The binder covered a patch of the outer-membrane lipoprotein LolB from Shewanella loihica where several β-strands, their neighboring loops and part of a helix come together. This surface mixed aromatic and aliphatic side chains with threonines, charged residues and accessible backbone groups.

The target sequence was: CASHKPIDYAPTQVESANQAEAWELQGKLAVRTPEDKFSTNLYWFHTQTNDDLTLTTMLGTTVMTLNKTPSQASLQIEDKVYQDSDAEELLRRLTGWSIPVDTLPLWITGQVSAQDEVVAVDEQGRPKEVLNHTGSSPWHVSFNSWQEQSGAELPRLLQLERDDIRLKLQVSQWQALTPKRASQPESTDDKQ

The starting design, an 88-residue minibinder, had the sequence: SHVTLRAEATDKDYDTKVKAANARLDGNKAHLDVYLLLPNKKTGPISFVQILLVVDVDVSKPKSVYNITYTRKDINLEVKMTLTITNN

All structures and all effects on binding described here were computed, and none was measured in an experiment. Each variant was made from the baseline, meaning the best design up to that point. At the start, the binder met the target through Lys19, Ala20 and Asn22 on its second strand, Tyr35 and Leu37 on its third, and Ile46, Phe48 and Gln50 on its fourth.

The first variant, p.Pro39Arg/p.Ser47Arg, came out level with the starting design in the prediction and was not kept. Binder Ser47, on the fourth strand, had only grazed target Glu35 and Asp36, whereas arginine formed salt bridges with both and hydrogen-bonded to the backbone of target Thr95. On the third strand, binder Pro39 had no consistent partner, and its replacement just reached target Tyr82. Binder Tyr35 meanwhile traded target Phe38, Thr40 and Val63 for Ser39, so lost packing may have offset the new charge pairs.

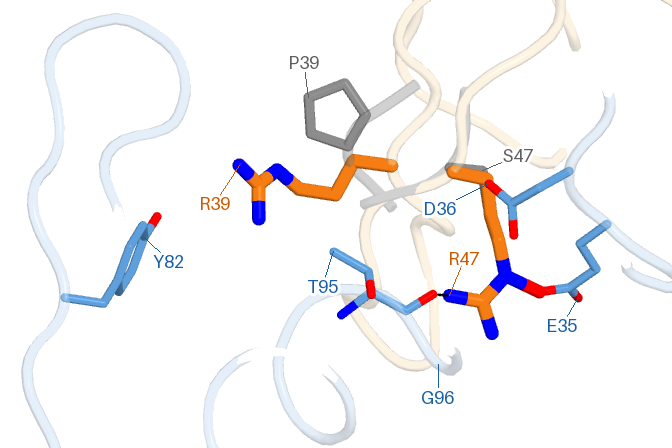
The p.Pro39Arg/p.Ser47Arg substitutions, with old side chains in gray, new ones in orange, and target Glu35, Asp36, Tyr82 and Thr95 in blue. Dashes in these pictures mark polar contacts in a single prediction; the discussion ignores those that don't recur across predictions.

The pair p.Lys19Val/p.Tyr35Leu was predicted to be very harmful. In the baseline, binder Lys19 had formed a salt bridge with target Glu78 and a hydrogen bond to the backbone of target Thr62, while binder Tyr35 lay against target Phe38, Thr40, Thr57 and Val63. Both replacements were shorter and wholly nonpolar. The variant could not be placed reliably on the target, and the damage could not be assigned to either substitution.

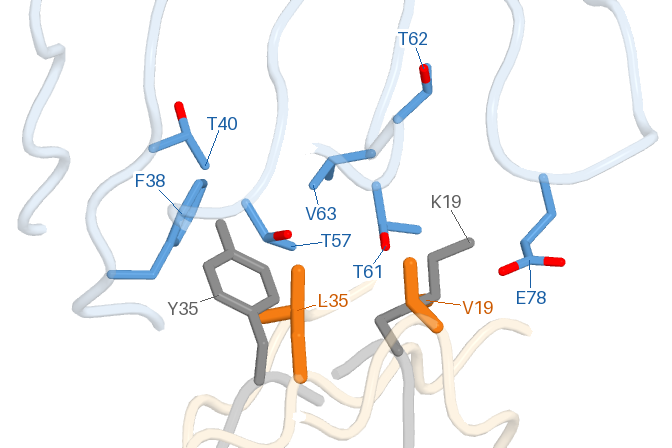
The p.Lys19Val/p.Tyr35Leu substitutions with target Phe38, Thr40, Thr57, Thr62, Val63 and Glu78.

With p.Lys19Arg, the design fell far behind in the prediction. Arginine preserved the charge that had paired with target Glu78, yet no dependable binding arrangement emerged. Its broad guanidinium group may have fitted poorly where the lysine had reached the backbone of target Thr62. A positive charge at this position was evidently not enough.

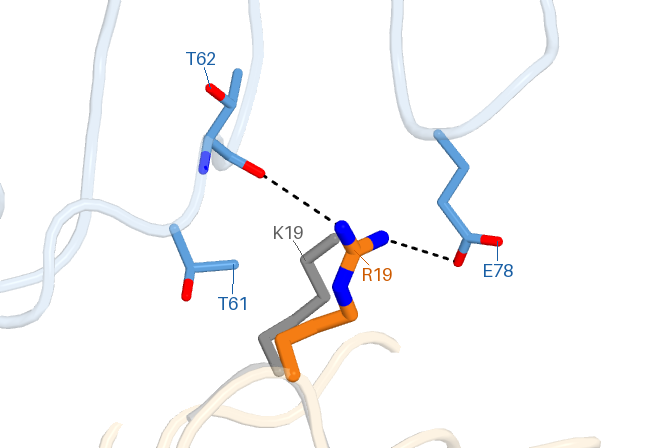
The p.Lys19Arg substitution beside target Thr61, Thr62 and Glu78.

The variant p.Asn22Trp/p.Phe48Tyr was strongly disfavored by the calculation. Binder Asn22 had rested on target Leu59, and binder Phe48 had sat among the hydrophobic side chains of target Phe38, Val63, Met64 and Trp97. Afterward the binder's position was too uncertain for new contacts to be read. Burying a tyrosine hydroxyl in that cluster could have been costly, as could crowding target Leu59 with tryptophan, but the two effects were not separated.

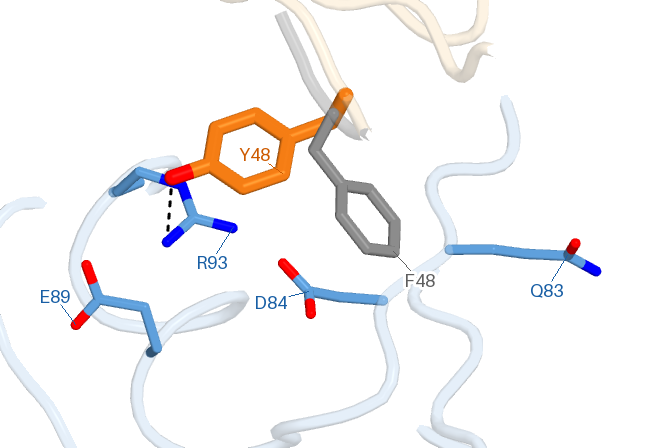
The p.Phe48Tyr substitution, with the old binder laid onto the new pose and target Gln83, Asp84, Glu89 and Arg93 drawn.

Made alone, p.Ser47Arg came out far ahead in the prediction and became the baseline. Where serine had hardly reached the target, arginine lay along target Glu35 and formed a salt bridge with target Asp36. Binder Pro45 also settled against target Thr95. A long, positive side chain appeared to suit this acidic edge, and the contrast with the first variant suggested that p.Pro39Arg had cancelled the benefit there.

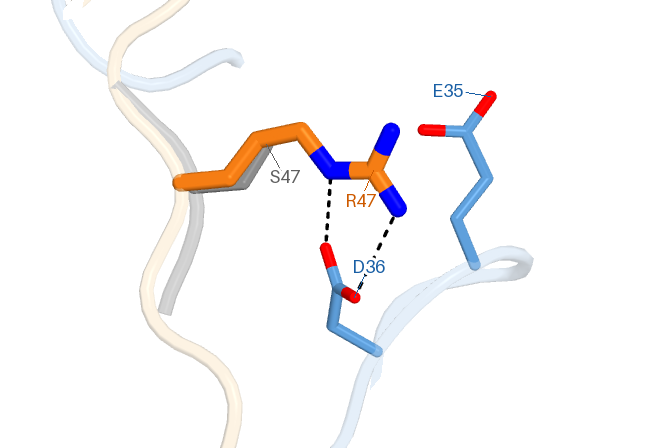
The p.Ser47Arg substitution with target Glu35 and Asp36.

On the Arg47 baseline, p.Ala20Ser/p.Tyr35Asp was predicted to be very harmful. Binder Ser20 retained alanine's contact with target Thr57, added a hydrogen bond to it and reached target Leu59. Binder Asp35 touched target Phe38 and Thr57, where tyrosine had touched Thr40 and Thr57. Packing was lost between binder Lys19 and target Glu78 and between binder Pro45 and target Thr95, but these shifts did not clearly account for so large a drop.

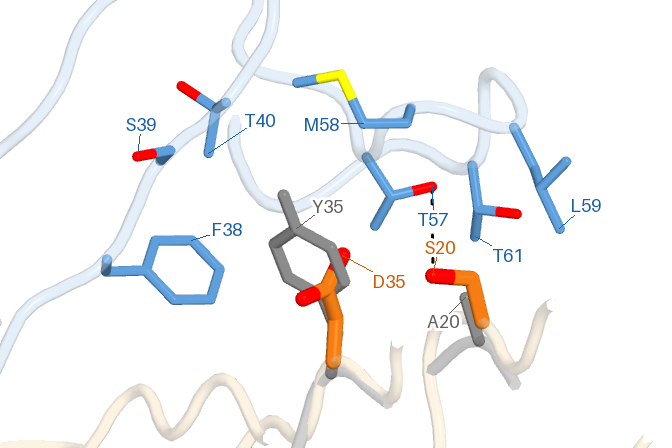
The p.Ala20Ser/p.Tyr35Asp substitutions with target Phe38, Thr40, Thr57 and Leu59.

The substitution p.Lys19Leu was predicted to be harmless but brought no gain, so the baseline stood. Leucine stayed against target Glu78 while giving up the lysine's salt bridge and its contact with target Thr61. Binder Lys17 paired with Glu78 instead, binder Pro45 met target Gly96, and binder Ile46 met the side chain of target Leu94. The neighboring lysine may have compensated for the missing charge.

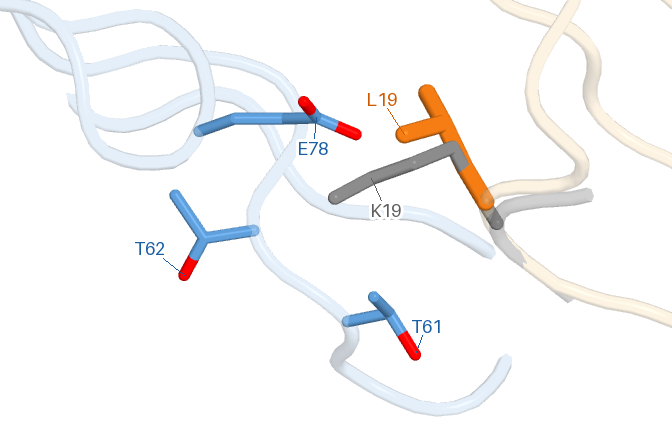
The p.Lys19Leu substitution near target Thr61, Thr62 and Glu78.

Next came p.Leu37Asn/p.Val49Tyr, which the calculation strongly disfavored. Binder Leu37 had lain across target Ile77 and Glu78; asparagine hydrogen-bonded to Glu78 but left Ile77. On the fourth strand, binder Val49 had only brushed target Asp36, and tyrosine leaned on target Lys37. Binder Lys19 also ceded its salt bridge to binder Lys17, and binder Ala20 lost target Thr57. New hydrogen bonds, including ones from the backbone of binder Phe48, apparently could not make up for lost nonpolar contact, although neither substitution was tested alone.

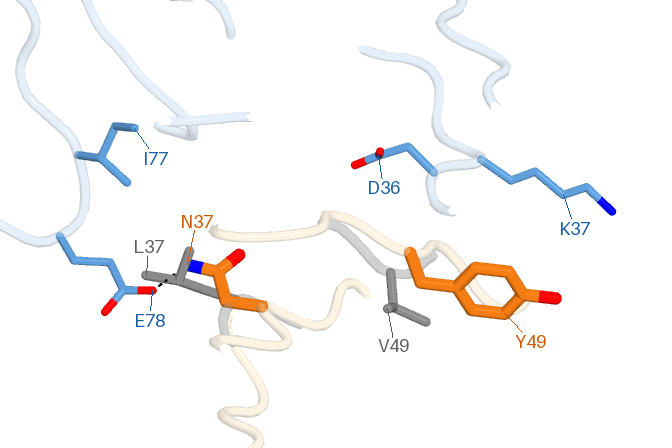
The p.Leu37Asn/p.Val49Tyr substitutions with target Asp36, Lys37, Ile77 and Glu78.

For p.Asn22Gly, the prediction was essentially unchanged, and the variant was set aside. Removing the side chain left binder position 22 with only a glancing contact to target Leu59. Binder Tyr35 gained contacts with target Met58 and Leu59, including a hydrogen bond to the Met58 backbone. The asparagine seemed dispensable, perhaps because its neighbor could cover the same loop.

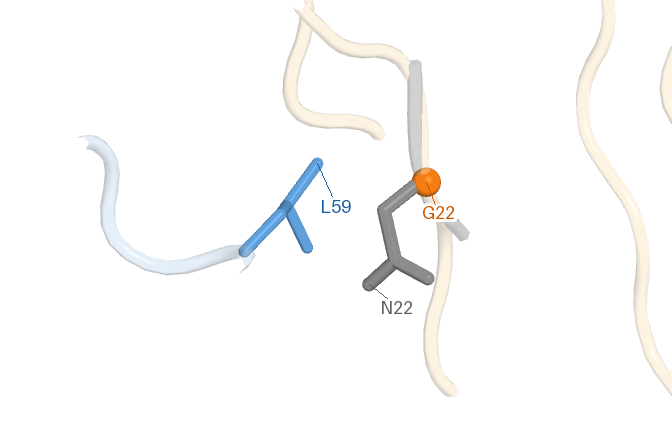
The p.Asn22Gly substitution next to target Leu59.

The combination p.Asn22Gly/p.Pro45Lys was predicted to be helpful, and both substitutions entered the baseline. Binder Gly22 again just skimmed target Leu59. On the fourth strand, binder Pro45 had rested on target Thr95, whereas lysine made only faint contact with target Arg93 and Leu94 in the helix. Since the glycine alone had been neutral, the gain pointed to Lys45, at least in the presence of Gly22. The contacts did not explain it, though removing proline may have relaxed the strand's backbone.

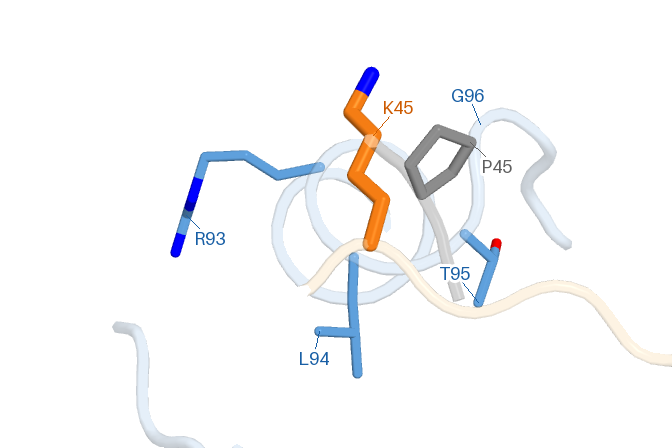
The p.Pro45Lys substitution with target Arg93, Leu94, Thr95 and Gly96.

From that baseline, p.Ala20Tyr/p.Ile46Met came out far behind in the prediction. Binder Tyr20 touched the same target residues as alanine, Thr57 and Leu59, so its bulk reached no new partner. Binder Met46 retained contact with target Ile77 and the backbone hydrogen bond to target Leu94, but lost isoleucine's packing against Leu94. Hydrogen bonds from binder Lys19 to target Thr61 and from binder Tyr35 to target Ser39 also disappeared. Either crowding at position 20 or the loss of a β-branched, strand-favoring residue at 46 could have been responsible.

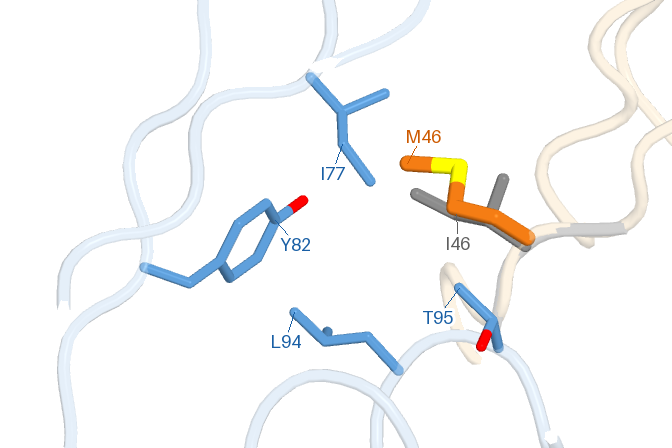
The p.Ile46Met substitution among target Ile77, Tyr82, Leu94 and Thr95.

On the second strand, p.Lys17Asn was predicted to be harmful. Binder Lys17 had lain against target Glu78, and asparagine hydrogen-bonded to it instead. Binder Lys19 lost its hydrogen bonds to target Thr61 and Thr62 along with its packing against Glu78, and extra contacts by binder Tyr35 and Phe48 did not compensate. A long, positive side chain probably suited the surroundings of this glutamate better than a short, neutral one.

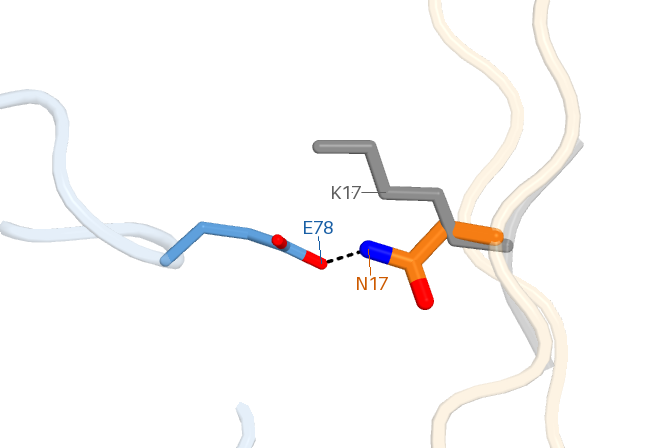
The p.Lys17Asn substitution beside target Glu78.

The single substitution p.Leu37Trp was heavily disfavored by the calculation. Tryptophan contacted target Ile77 and Glu78, just as leucine had. Binder Lys19, however, lost its hydrogen bonds to target Thr61 and Thr62 and came against target Val63, suggesting that the large ring disturbed the adjacent strand. Together with the earlier asparagine-containing variant, this was consistent with a preference for a medium-sized nonpolar residue at binder position 37.

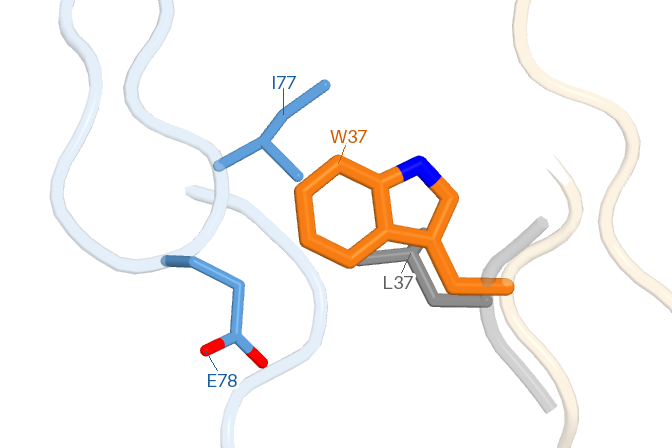
The p.Leu37Trp substitution with target Ile77 and Glu78.

When p.Ala20Ser/p.Tyr35Asp was made on the baseline carrying Gly22 and Lys45, it came out slightly ahead in the prediction and was kept. Binder Ser20 added a hydrogen bond to target Thr57 while preserving contact with Thr57 and Leu59. Binder Asp35 stayed on Thr57 but lacked tyrosine's hydrogen bond to the backbone of target Ser39, and binder Phe48 exchanged target Met64 for Thr40 and Thr57. The same pair had been strongly disfavored earlier, so its effect appeared to depend on binder positions 22 and 45, in a way the contacts left unclear.

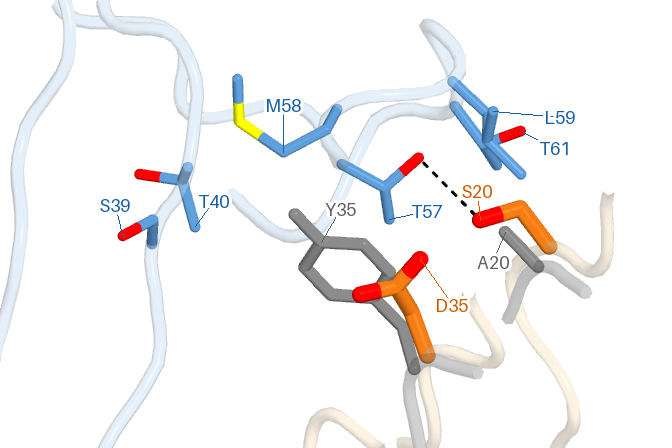
The p.Ala20Ser/p.Tyr35Asp substitutions with target Ser39, Thr40, Thr57 and Leu59.

The variant p.Lys19Ser/p.Phe48Lys was predicted to be very harmful. Binder Lys19 had engaged target Thr61, Thr62 and Glu78, and binder Phe48 had contacted target Phe38, Thr40, Thr57 and Val63. With both replaced, the calculation found no trustworthy placement for the binder. Putting a charge into the largely nonpolar site of the phenyl ring was a plausible cause, although the serine may also have contributed.

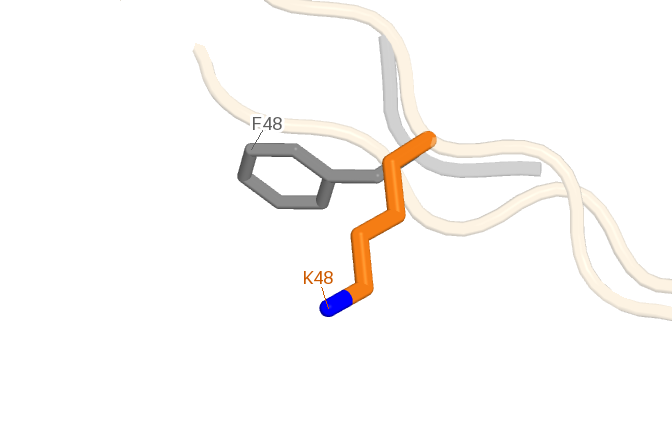
The p.Phe48Lys substitution, with the old binder laid onto the new pose and no target residue drawn.

Repeated on the Ser20 and Asp35 baseline, p.Lys19Leu was favored by the calculation and carried forward. Leucine preserved the hydrogen bond from its own backbone to target Thr61 and lay against target Thr57, giving up the lysine's links to target Thr62 and Glu78. Binder Lys17 again took over the salt bridge, binder Asp35 reached target Phe38, and binder Phe48 returned to target Met64. Leucine had been neutral while binder Tyr35 was present, so the smaller aspartate may have left it room near Thr57, though the two baselines also differed elsewhere.

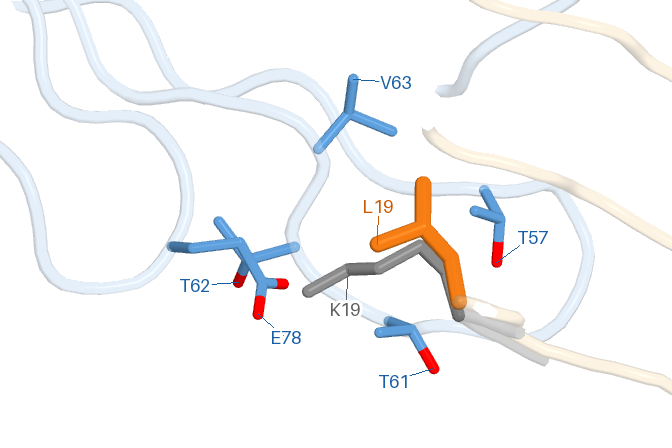
The p.Lys19Leu substitution with target Thr57, Thr61, Thr62, Val63 and Glu78.

With p.Asp35Glu, the design came out behind in the prediction and the baseline was retained. Glutamate kept aspartate's contact with target Phe38 but not with target Thr57. Binder Ser20 lost its hydrogen bond to Thr57 and binder Asp33 left target Leu59, even as binder Leu19 gained target Thr61 and Val63. Because the charge was the same, the extra methylene group probably upset the fit around Thr57.

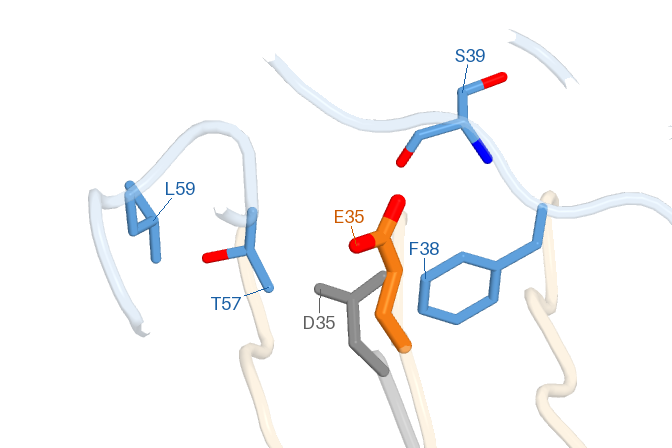
The p.Asp35Glu substitution with target Phe38, Ser39, Thr57 and Leu59.

The best design overall carried p.Lys19Leu/p.Ala20Ser/p.Asn22Gly/p.Tyr35Asp/p.Pro45Lys/p.Ser47Arg. It came out far ahead of the start in the prediction, and its interface was modelled with confidence.

Its sequence was: SHVTLRAEATDKDYDTKVLSAGARLDGNKAHLDVDLLLPNKKTGKIRFVQILLVVDVDVSKPKSVYNITYTRKDINLEVKMTLTITNN

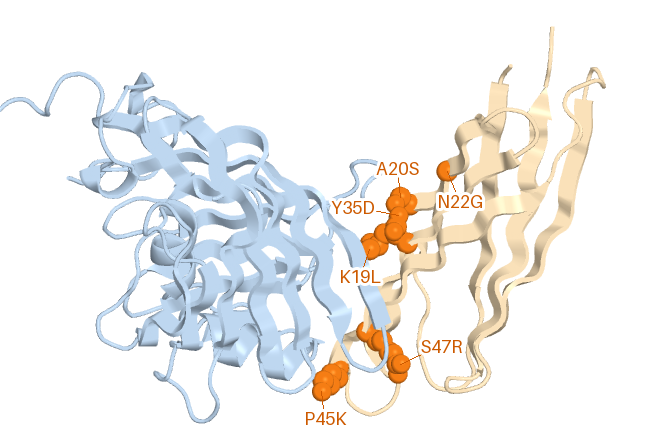
The whole final complex, with the target in pale blue, the binder in pale orange and the side chains that differ from the start as orange spheres.

On this surface, the predictions favored a binder whose fourth strand combined charge pairing with hydrophobic packing. Binder Arg47, the clearest single gain, faced target Glu35 and Asp36, joined in the final model by binder Arg72. Binder Phe48 occupied the cluster around target Phe38, Val63, Met64 and Trp97, while binder Ile46 and Gln50 hydrogen-bonded to the target backbone at Leu94 and Ser39. Lysine was preferred to proline at binder position 45 alongside Gly22. On the other strands, the calculation favored binder Leu37 against target Ile77 and binder Lys17 beside target Glu78. Around target Thr57 it favored binder Leu19 with the small Ser20 and Asp35, but only once other substitutions were in place.

The predictions argued against arginine at binder position 19, asparagine at 17, tryptophan at 37, glutamate in place of aspartate at 35, and arginine at 39 alongside Arg47. Less certainly, because they were seen only in paired substitutions, they also argued against a hydroxyl or a charge at 48, valine or serine at 19, bulky rings at 20 or 22, asparagine at 37 and methionine at 46.